Designing a minibinder against a Flavobacteriales N-acetyltransferase

The target is an N-acetyltransferase from Flavobacteriales, or possibly one domain of it, and the binder is a helical miniprotein of 77 residues. Every structure here is computed, as is every judgement about binding; nothing has been measured.

Target sequence: MTIHIETDQYLIRDLEEFDAPGMYDLDSDPQVHKFLGNRPIKTIAEAEQTIALIRKQYRDNGIGRWAIIHKSTNDFVGWTGLKYEQQLRKGFNYCDLGYRLRRKYWGKGIATETANECLIYGFSRLGIKQICAAAHIDHHASNKILSKIGLKLTETFMFDGELHNWYSLQKSEWAGL

Starting binder: MKEKLAGLTEEEIKEYEKLADKLYKYLKKTSPVSKKTAQFIMANTILAAKKKLKNASESHKESVKRAFKFIMKEINK

Predicted complex (target, then binder):
């Protein structure tokens, strides 16, 4: 078990197989998947498979999405962080910043706080030169978070028949806030 | 922490202290964690294993039960 980042209230660590019940609760919620193609999972085995795929990314790439754990309870909040993305946009291989929280944890500033910690980690600790993100154009909460942490909206693109915003930030442009 | 441990017996607190120290030694090999953080993780893990977590959902209880088994295996290697 590897813990990468600690805040006052959260641990940001590798996903583990024991996170499967929390991951299932996250990804079986239709509201969580509203702007992600509306395809929530139906079984805990699908959650286990998602964790296994992400843990393979740690082995293959040295980076992948991390679990957010509430320190006071050890509850699974969701996931956040960086991964190498090659399939969202043809011809774009980039370091993606993303997050997905269980609905009970929405509206508390958690995604903003923890995504910002991963941005700092990526630029300062990992030496990543550019971080990008995408959000469905109508996903106002996600678009607001990406702006708040300092990523810049630069263009739009089509994915899965839906218009998405593209955000980018160069390490050289980053203020370190 | 004093409040979290209030429901434990003296024997359970002594067990907790041993396990929290082992967890700290395990975690510091790969993680920039404090001893206090390891103590918090272990306290919540033990409370869950003894069914003393308050207001926990079914997914929370199951995850922490699985996490307890994993942690105990790792720190006793």
């Amino acid at each position: 078990m590897t813990i990468h980042i600690e805040t006052d209230q959260y641990l940001i660590r590798d996903l583990e197989e024991f996170d499967a019940p929390g991951m299932y609760d996250l990804d079986s919620d239709p509201q969580v998947h509203k702007f992600l193609g509306n395809r929530p999972i139906k079984t805990i085995a699908e959650a286990e498979q998602t964790i296994a795929l992400i843990r393979k990314q740690y082995r293959d790439n040295g980076i992948g999405r991390w679990a957010i754990i509430h320190k006071s309870t050890n509850d699974f909040v969701g996931w956040t962080g960086l991964k190498y993305e090659q399939q969202l946009r043809k011809g774009f291989n980039y370091c993606d910043l993303g997050y997905r929280l269980r609905r009970k944890y929405w509206g508390k500033g958690i995604a903003t706080e923890t995504a910002n910690e991963c941005l700092i980690y990526g630029f300062s600790r990992l030496g990543i030169k550019q971080i990008c993100a995408a959000a469905h154009i109508d996903h106002h909460a996600s678009n607001k978070i990406l702006s708040k942490i300092g990523l810049k909206l630069t263009e739009t693109f089509m994915f899965d028949g839906e218009l998405h915003n593209w955000y980018s930030l160069q390490k050289s442009e980053w203020a370190g806030l | 922490m004093k409040e979290k441990l209030a429901g434990l017996t003296e024997e359970e607190i002594k067990e907790y202290e041993k396990l929290a120290d082992k967890l700290y030694k395990y975690l510091k090999k790969t993680s920039p964690v404090s001893k206090k953080t390891a103590q918090f993780i272990m306290a919540n893990t033990i409370l869950a294993a003894k069914k003393k977590l308050k207001n926990a959902s079914e997914s929370h209880k199951e995850s922490v039960k699985r996490a307890f088994k994993f942690i105990m295996k790792e720190i006793n290697k």

The site includes the target's N-terminal stretch (M1, I3, E6, L11), a helical patch around F18 and P21, and a largely polar segment from K71 to D75. In the starting design, the binder's second helix and the loop after it cover M1 and I3. Its third helix runs from E6 to the polar segment, and its fourth lies along F18 and P21 while also reaching T73 and D75. Each variant is made from the running best, initially the starting design, and compared with it.

1. With I41V, predicted affinity worsens. In the binder's third helix, I41 packs against target L11, and its backbone hydrogen-bonds to target N74. Valine keeps the backbone bond but no longer reaches L11. It is just one carbon smaller, so the lost hydrophobic contact is the likely cost.

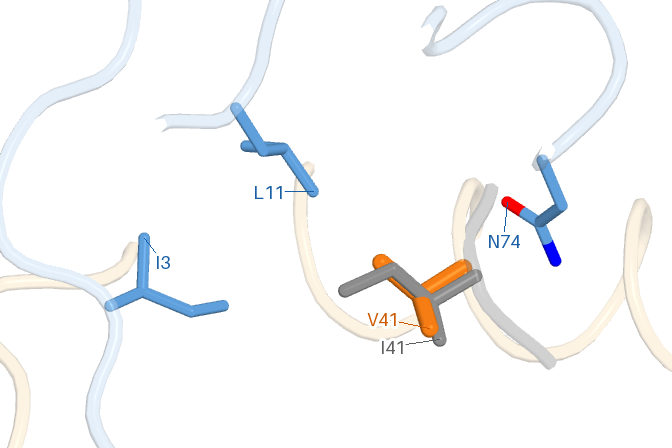
The I41V change near target I3, L11 and N74, with the old side chain gray, the new one orange and target residues blue. Each close-up shows one of several predicted models, with close polar atoms joined by dashes; the discussion ignores those that don't recur across predictions.

2. The effect of K36E/H60Q is computed to be strongly unfavorable. Position 36, in the third helix, has no stable contact with the target before or after. H60, in the fourth, hydrogen-bonds to the backbone of target T73 and rests against T73 and D75. Glutamine does none of this, and binder S63 also loses its bond to the backbone of target G22. Losing the histidine ring is the more visible explanation, although the charge reversal at 36 may contribute.

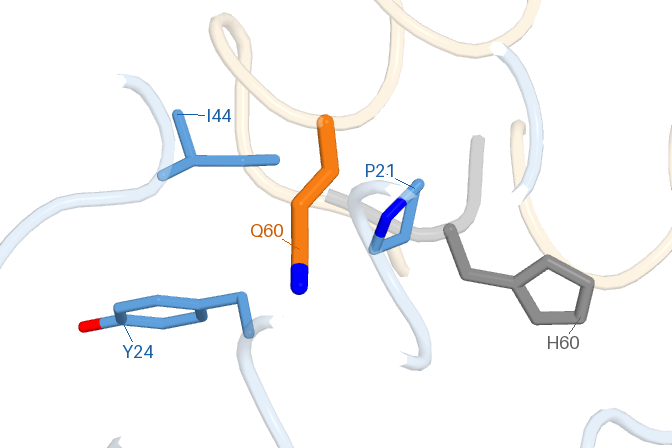
H60Q, with the old binder laid onto the new pose, near target P21, Y24 and I44.

3. Should N44D/S63Y be introduced, recognition of the target is expected to deteriorate. The third helix's N44 hydrogen-bonds to the backbones of target K71 and S72 and packs against T73 and N74. Aspartate, which lacks the amide's hydrogen-bond donor, engages only N74. In the fourth helix, Y63 trades the serine's bond to target G22 for one to R13 and touches F18, D19, P21 and N74, while neighboring contacts shift. The tyrosine's broader reach does not rescue the pair, and the two effects cannot be separated.

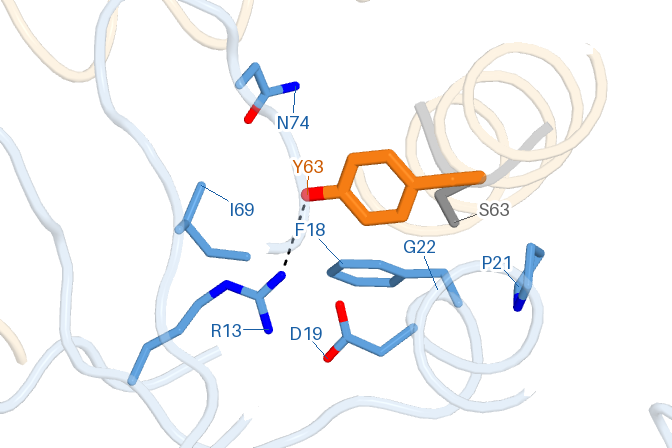
S63Y among target R13, F18, D19, P21, G22, I69 and N74.

4. For L27V/L53R, the prediction is a steep decline from the running best. L27, in the second helix, lies against target M1 and I3, whereas the shorter valine only grazes M1. Position 53 sits in a loop and holds no lasting contact as leucine or arginine. Binder S63 again loses its bond to target G22. Poorer coverage of the hydrophobic N-terminus is a plausible cause, but the arginine could also disturb the binder itself.

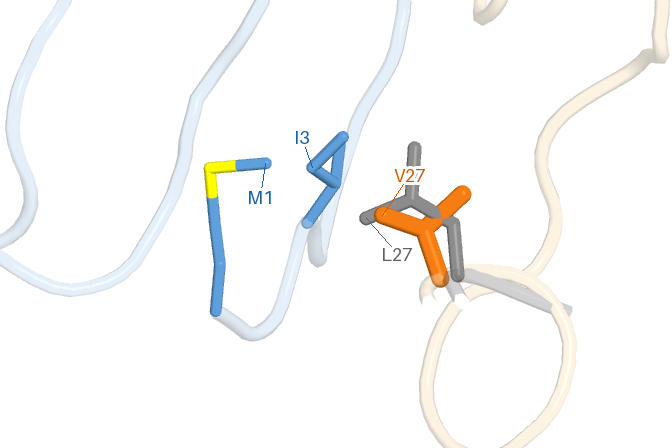
L27V beside target M1 and I3.

5. Carrying L27W/N44Q, the binder is predicted to be much weaker. It has no reliable placement on the target, so there are no new contacts to read. Tryptophan may be too bulky where leucine meets target M1 and I3, or glutamine too long for the backbone bonds that N44 makes to target K71 and S72. Either change could be responsible.

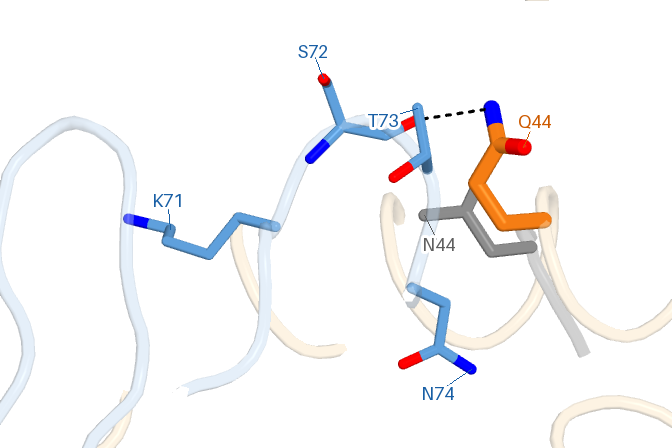
N44Q near target K71, S72, T73 and N74.

6. With E62L/A67Q, predicted affinity improves. Both positions are in the fourth helix. Leucine packs against target P21 as glutamate did, but offers that nonpolar ring an uncharged partner. Glutamine keeps the alanine's contact with target F18 and adds a hydrogen bond to N74. Elsewhere, binder S34 gains bonds to target E6 and binder F40 settles against S72, while the bonds from I41 to target N74, N44 to K71 and S63 to G22 disappear. Neither change can be credited alone, and both are carried into the new running best.

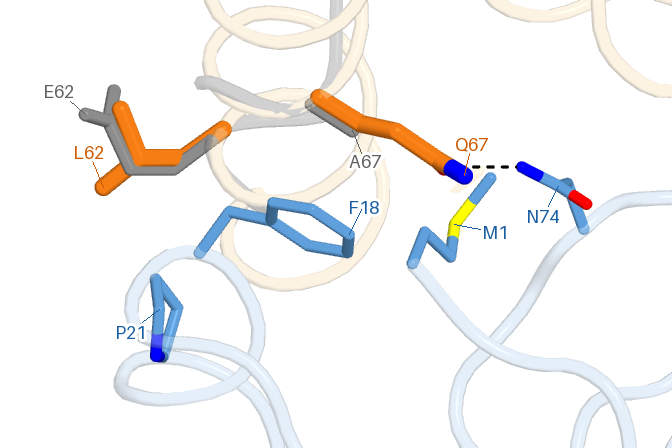
A67Q and E62L with target M1, F18, P21 and N74.

7. The computed effect of F70K is strongly unfavorable. F70, late in the fourth helix, packs against target F18, and with lysine there the model cannot settle on a bound arrangement. Because this is a single change, it points directly at position 70. A flexible, charged chain is probably a poor substitute for one aromatic ring resting on another.

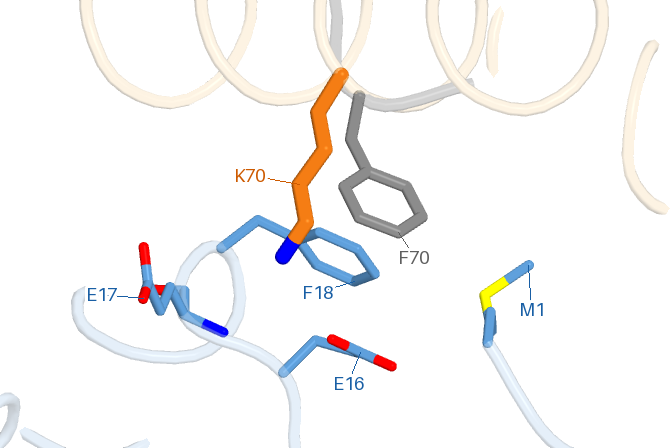
F70K, with the variant laid onto the earlier design's pose, near target M1, E16, E17 and F18.

8. Should F70D be made, recognition is expected to deteriorate sharply. Again the binder has no dependable position on the target. Since opposite charges give the same outcome, the likely problem is the loss of a large nonpolar surface against target F18, whatever the sign of the charge.

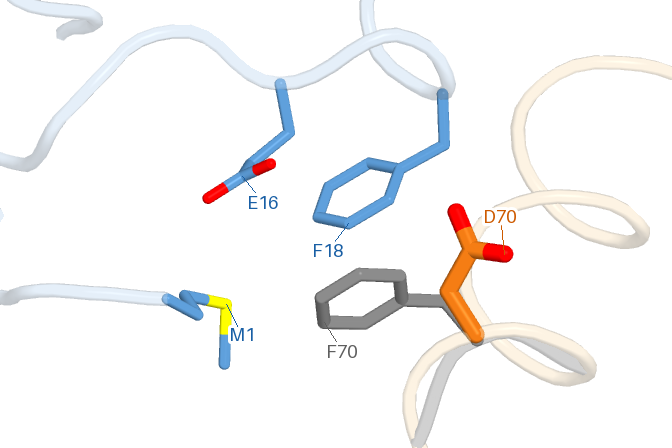
F70D, with the variant laid onto the earlier design's pose, near target M1, E16 and F18.

9. For L27I/Q67L, the model gives a large decline from the running best, and the docking becomes uncertain. Isoleucine is the same size as L27, which contacts target I3, but branches closer to the backbone. Leucine at 67 cannot make the glutamine's hydrogen bond to target N74. Both changes are chemically reasonable suspects, and this variant does not distinguish them.

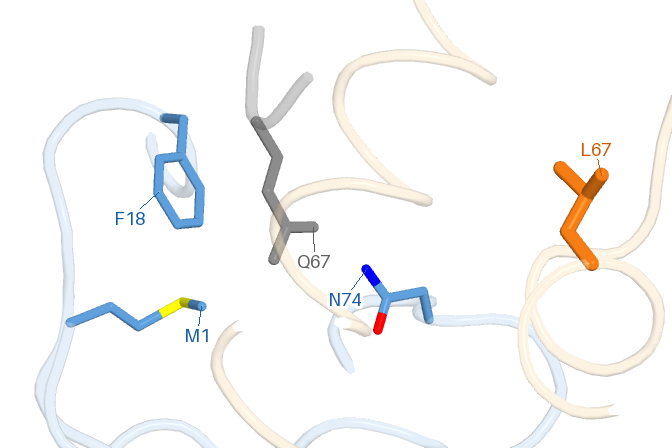
Q67L, with the variant laid onto the earlier design's pose, near target M1, F18 and N74.

10. Carrying K4Y/F70N, the binder is probably far weaker than the running best. Tyrosine in the first helix gives up the hydrogen bond from K4 to the backbone of target S72, and binder F40 loses its contact with S72 too. N70 still touches target F18, but with a small polar group. The result fits a need for phenylalanine's broad face at 70, though K4Y may share the blame.

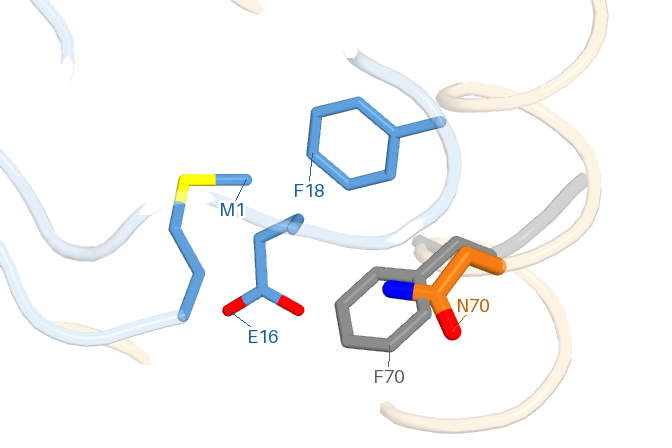
F70N near target M1, E16 and F18.

11. With N44S, modelled affinity worsens. In the running best, N44 bonds to the backbone of target S72 and packs against T73 and N74; serine keeps only the N74 contact. Binder S34 also lets go of target E6, and T37 of L11. New contacts from binder T30 to target M1 and from H60 to N74 do not make up for this. Serine seems too short to do the asparagine's job.

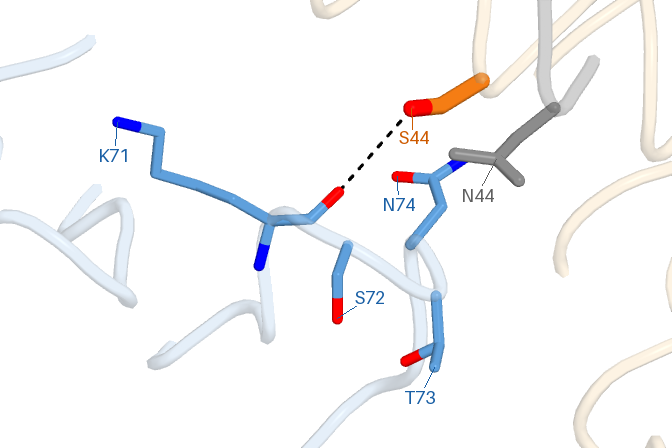
N44S beside target K71, S72, T73 and N74.

12. The effect of N44V is predicted to be unfavorable. Valine preserves the packing against target T73 and N74 but cannot hydrogen-bond to the S72 backbone. Binder K4 gains a contact with S72, while F40 loses its own and S34 again releases target E6. Taken with the other changes at 44, this suggests that filling the space is insufficient and that the position needs an amide at asparagine's length.

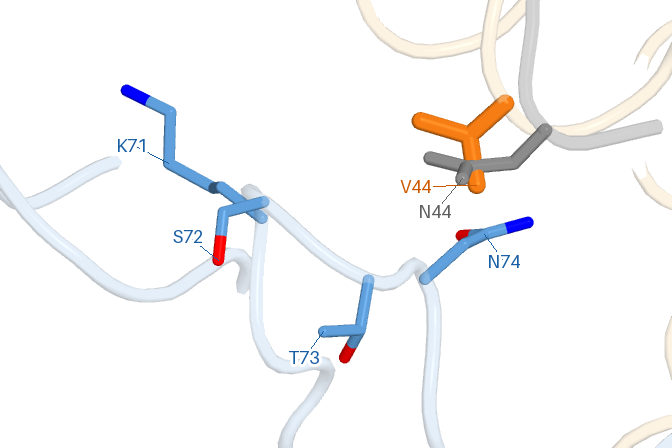
N44V beside target K71, S72, T73 and N74.

13. Should F40Y be made, recognition is expected to stay about the same. Either ring packs against target S72 from the third helix, and the added hydroxyl finds no hydrogen-bond partner on the target. The position seems to tolerate the extra group without benefit, and the running best keeps F40.

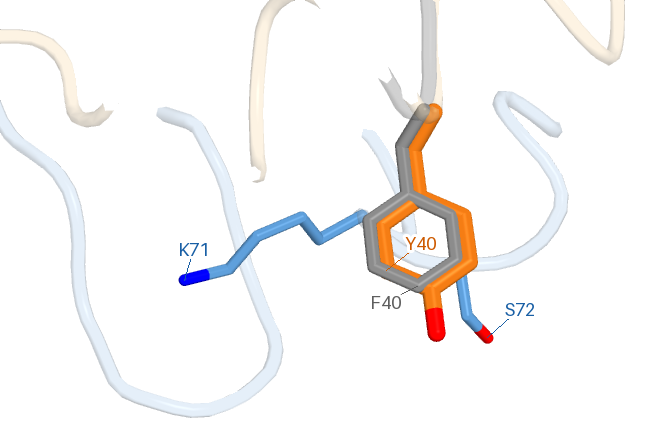
F40Y near target K71 and S72.

14. For S34F, the prediction is a large drop from the running best. S34, in the loop before the third helix, hydrogen-bonds to target E6 through its backbone and its hydroxyl. With phenylalanine, no trustworthy complex emerges. A bulky ring with no hydroxyl is presumably ill suited to this close approach to a carboxylate.

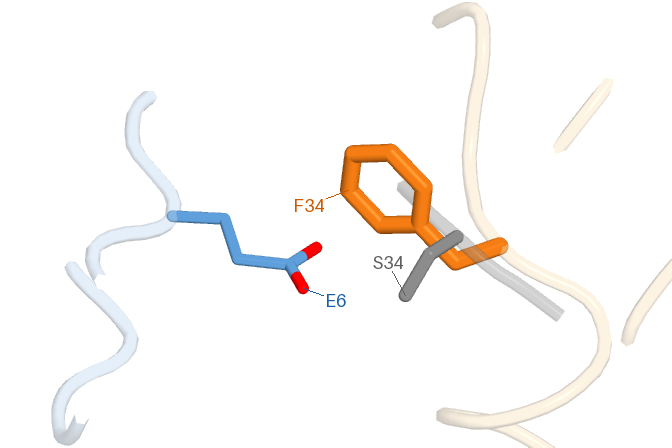
S34F, with the variant laid onto the earlier design's pose, near target E6.

15. Carrying Q67V, the binder is computed to be much weaker. Valine still packs against target F18, but the hydrogen bond to N74 is gone. Binder S63 also loses its contacts with target F18 and P21, and F40 with S72. Glutamine's ability to reach both F18 and N74 appears to matter, which fits the earlier variant containing Q67L. Valine's poor fit in helices may add to the cost.

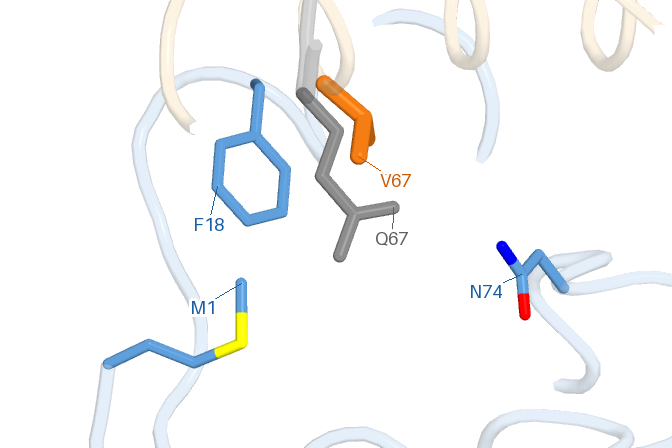
Q67V with target M1, F18 and N74.

16. With V64N, predicted affinity improves. From the fourth helix, V64 simply packs against target N74. Asparagine keeps that contact and adds hydrogen bonds to the backbone and side chain of N74, so the likely gain comes from giving a polar residue a polar partner. Binder K4 loses its bond to target S72, which suggests that this bond is dispensable here. V64N joins E62L/A67Q in the running best.

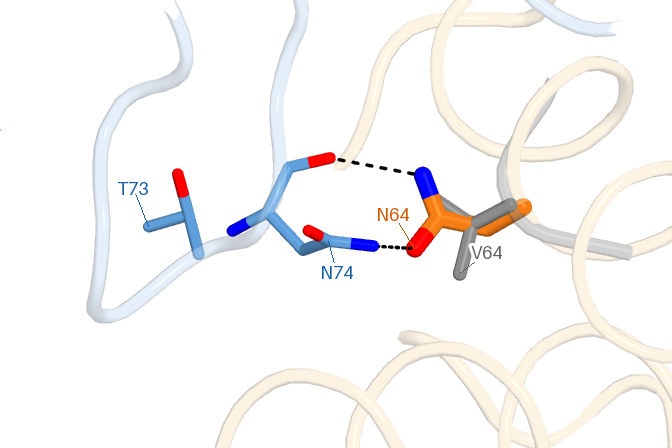
V64N beside target T73 and N74.

17. The computed effect of L62F is strongly unfavorable. Phenylalanine packs against target P21 as leucine does, so the local contact does not explain the result. The differences lie farther away: binder S34 loses its bonds to target E6 and T37 leaves L11, while Y26, T30 and T37 gain contacts with target M1, T2 and E6, respectively. The larger ring may nudge the whole binder into a less favorable position.

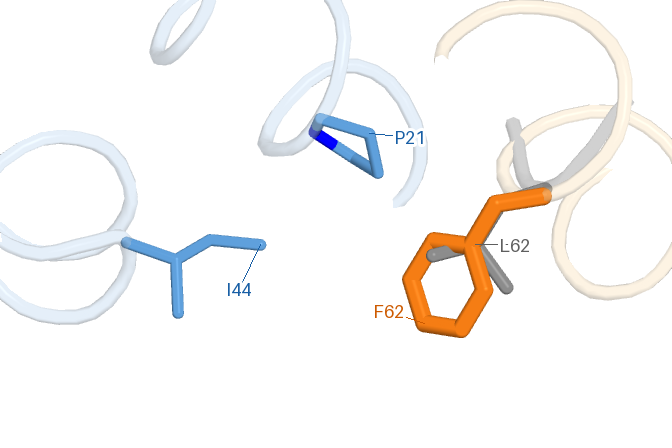
L62F near target P21 and I44.

The best design overall carries E62L/V64N/A67Q, all in the fourth helix. It is predicted to bind far better than the starting design, and its interface is modelled with confidence.

Final binder: MKEKLAGLTEEEIKEYEKLADKLYKYLKKTSPVSKKTAQFIMANTILAAKKKLKNASESHKLSNKRQFKFIMKEINK

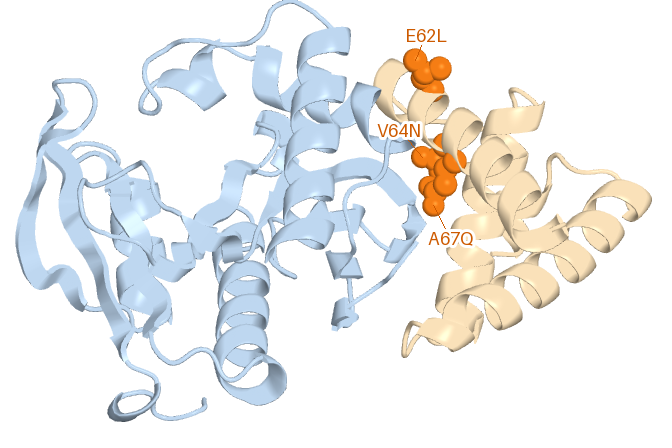
The whole final complex, with the target pale blue, the binder pale orange and the side chains that differ from the start as orange spheres.

Against this target, the predictions favor nonpolar cover for F18 and P21. Binder position 70 does best as phenylalanine against target F18. Position 62 suits leucine against target P21, although that gain is seen only together with A67Q.

Along the target's polar segment, they favor well-placed hydrogen bonds: binder N44 to the S72 backbone, H60 to the T73 backbone, and N64 and Q67 to N74. Either phenylalanine or tyrosine serves at binder position 40, against target S72. At the target's N-terminal stretch, they favor a small polar residue, binder S34, beside E6, and L27 over M1 and I3. The evidence for H60 and L27 comes only from paired changes.

The predictions argue against charged or small polar residues at binder position 70, bulky rings at 34 or 62, nonpolar replacements for Q67, any of the tested substitutes for N44, and shortening I41. Throughout, they favor side chains that match their target partners in both length and polarity over ones that merely stay in contact.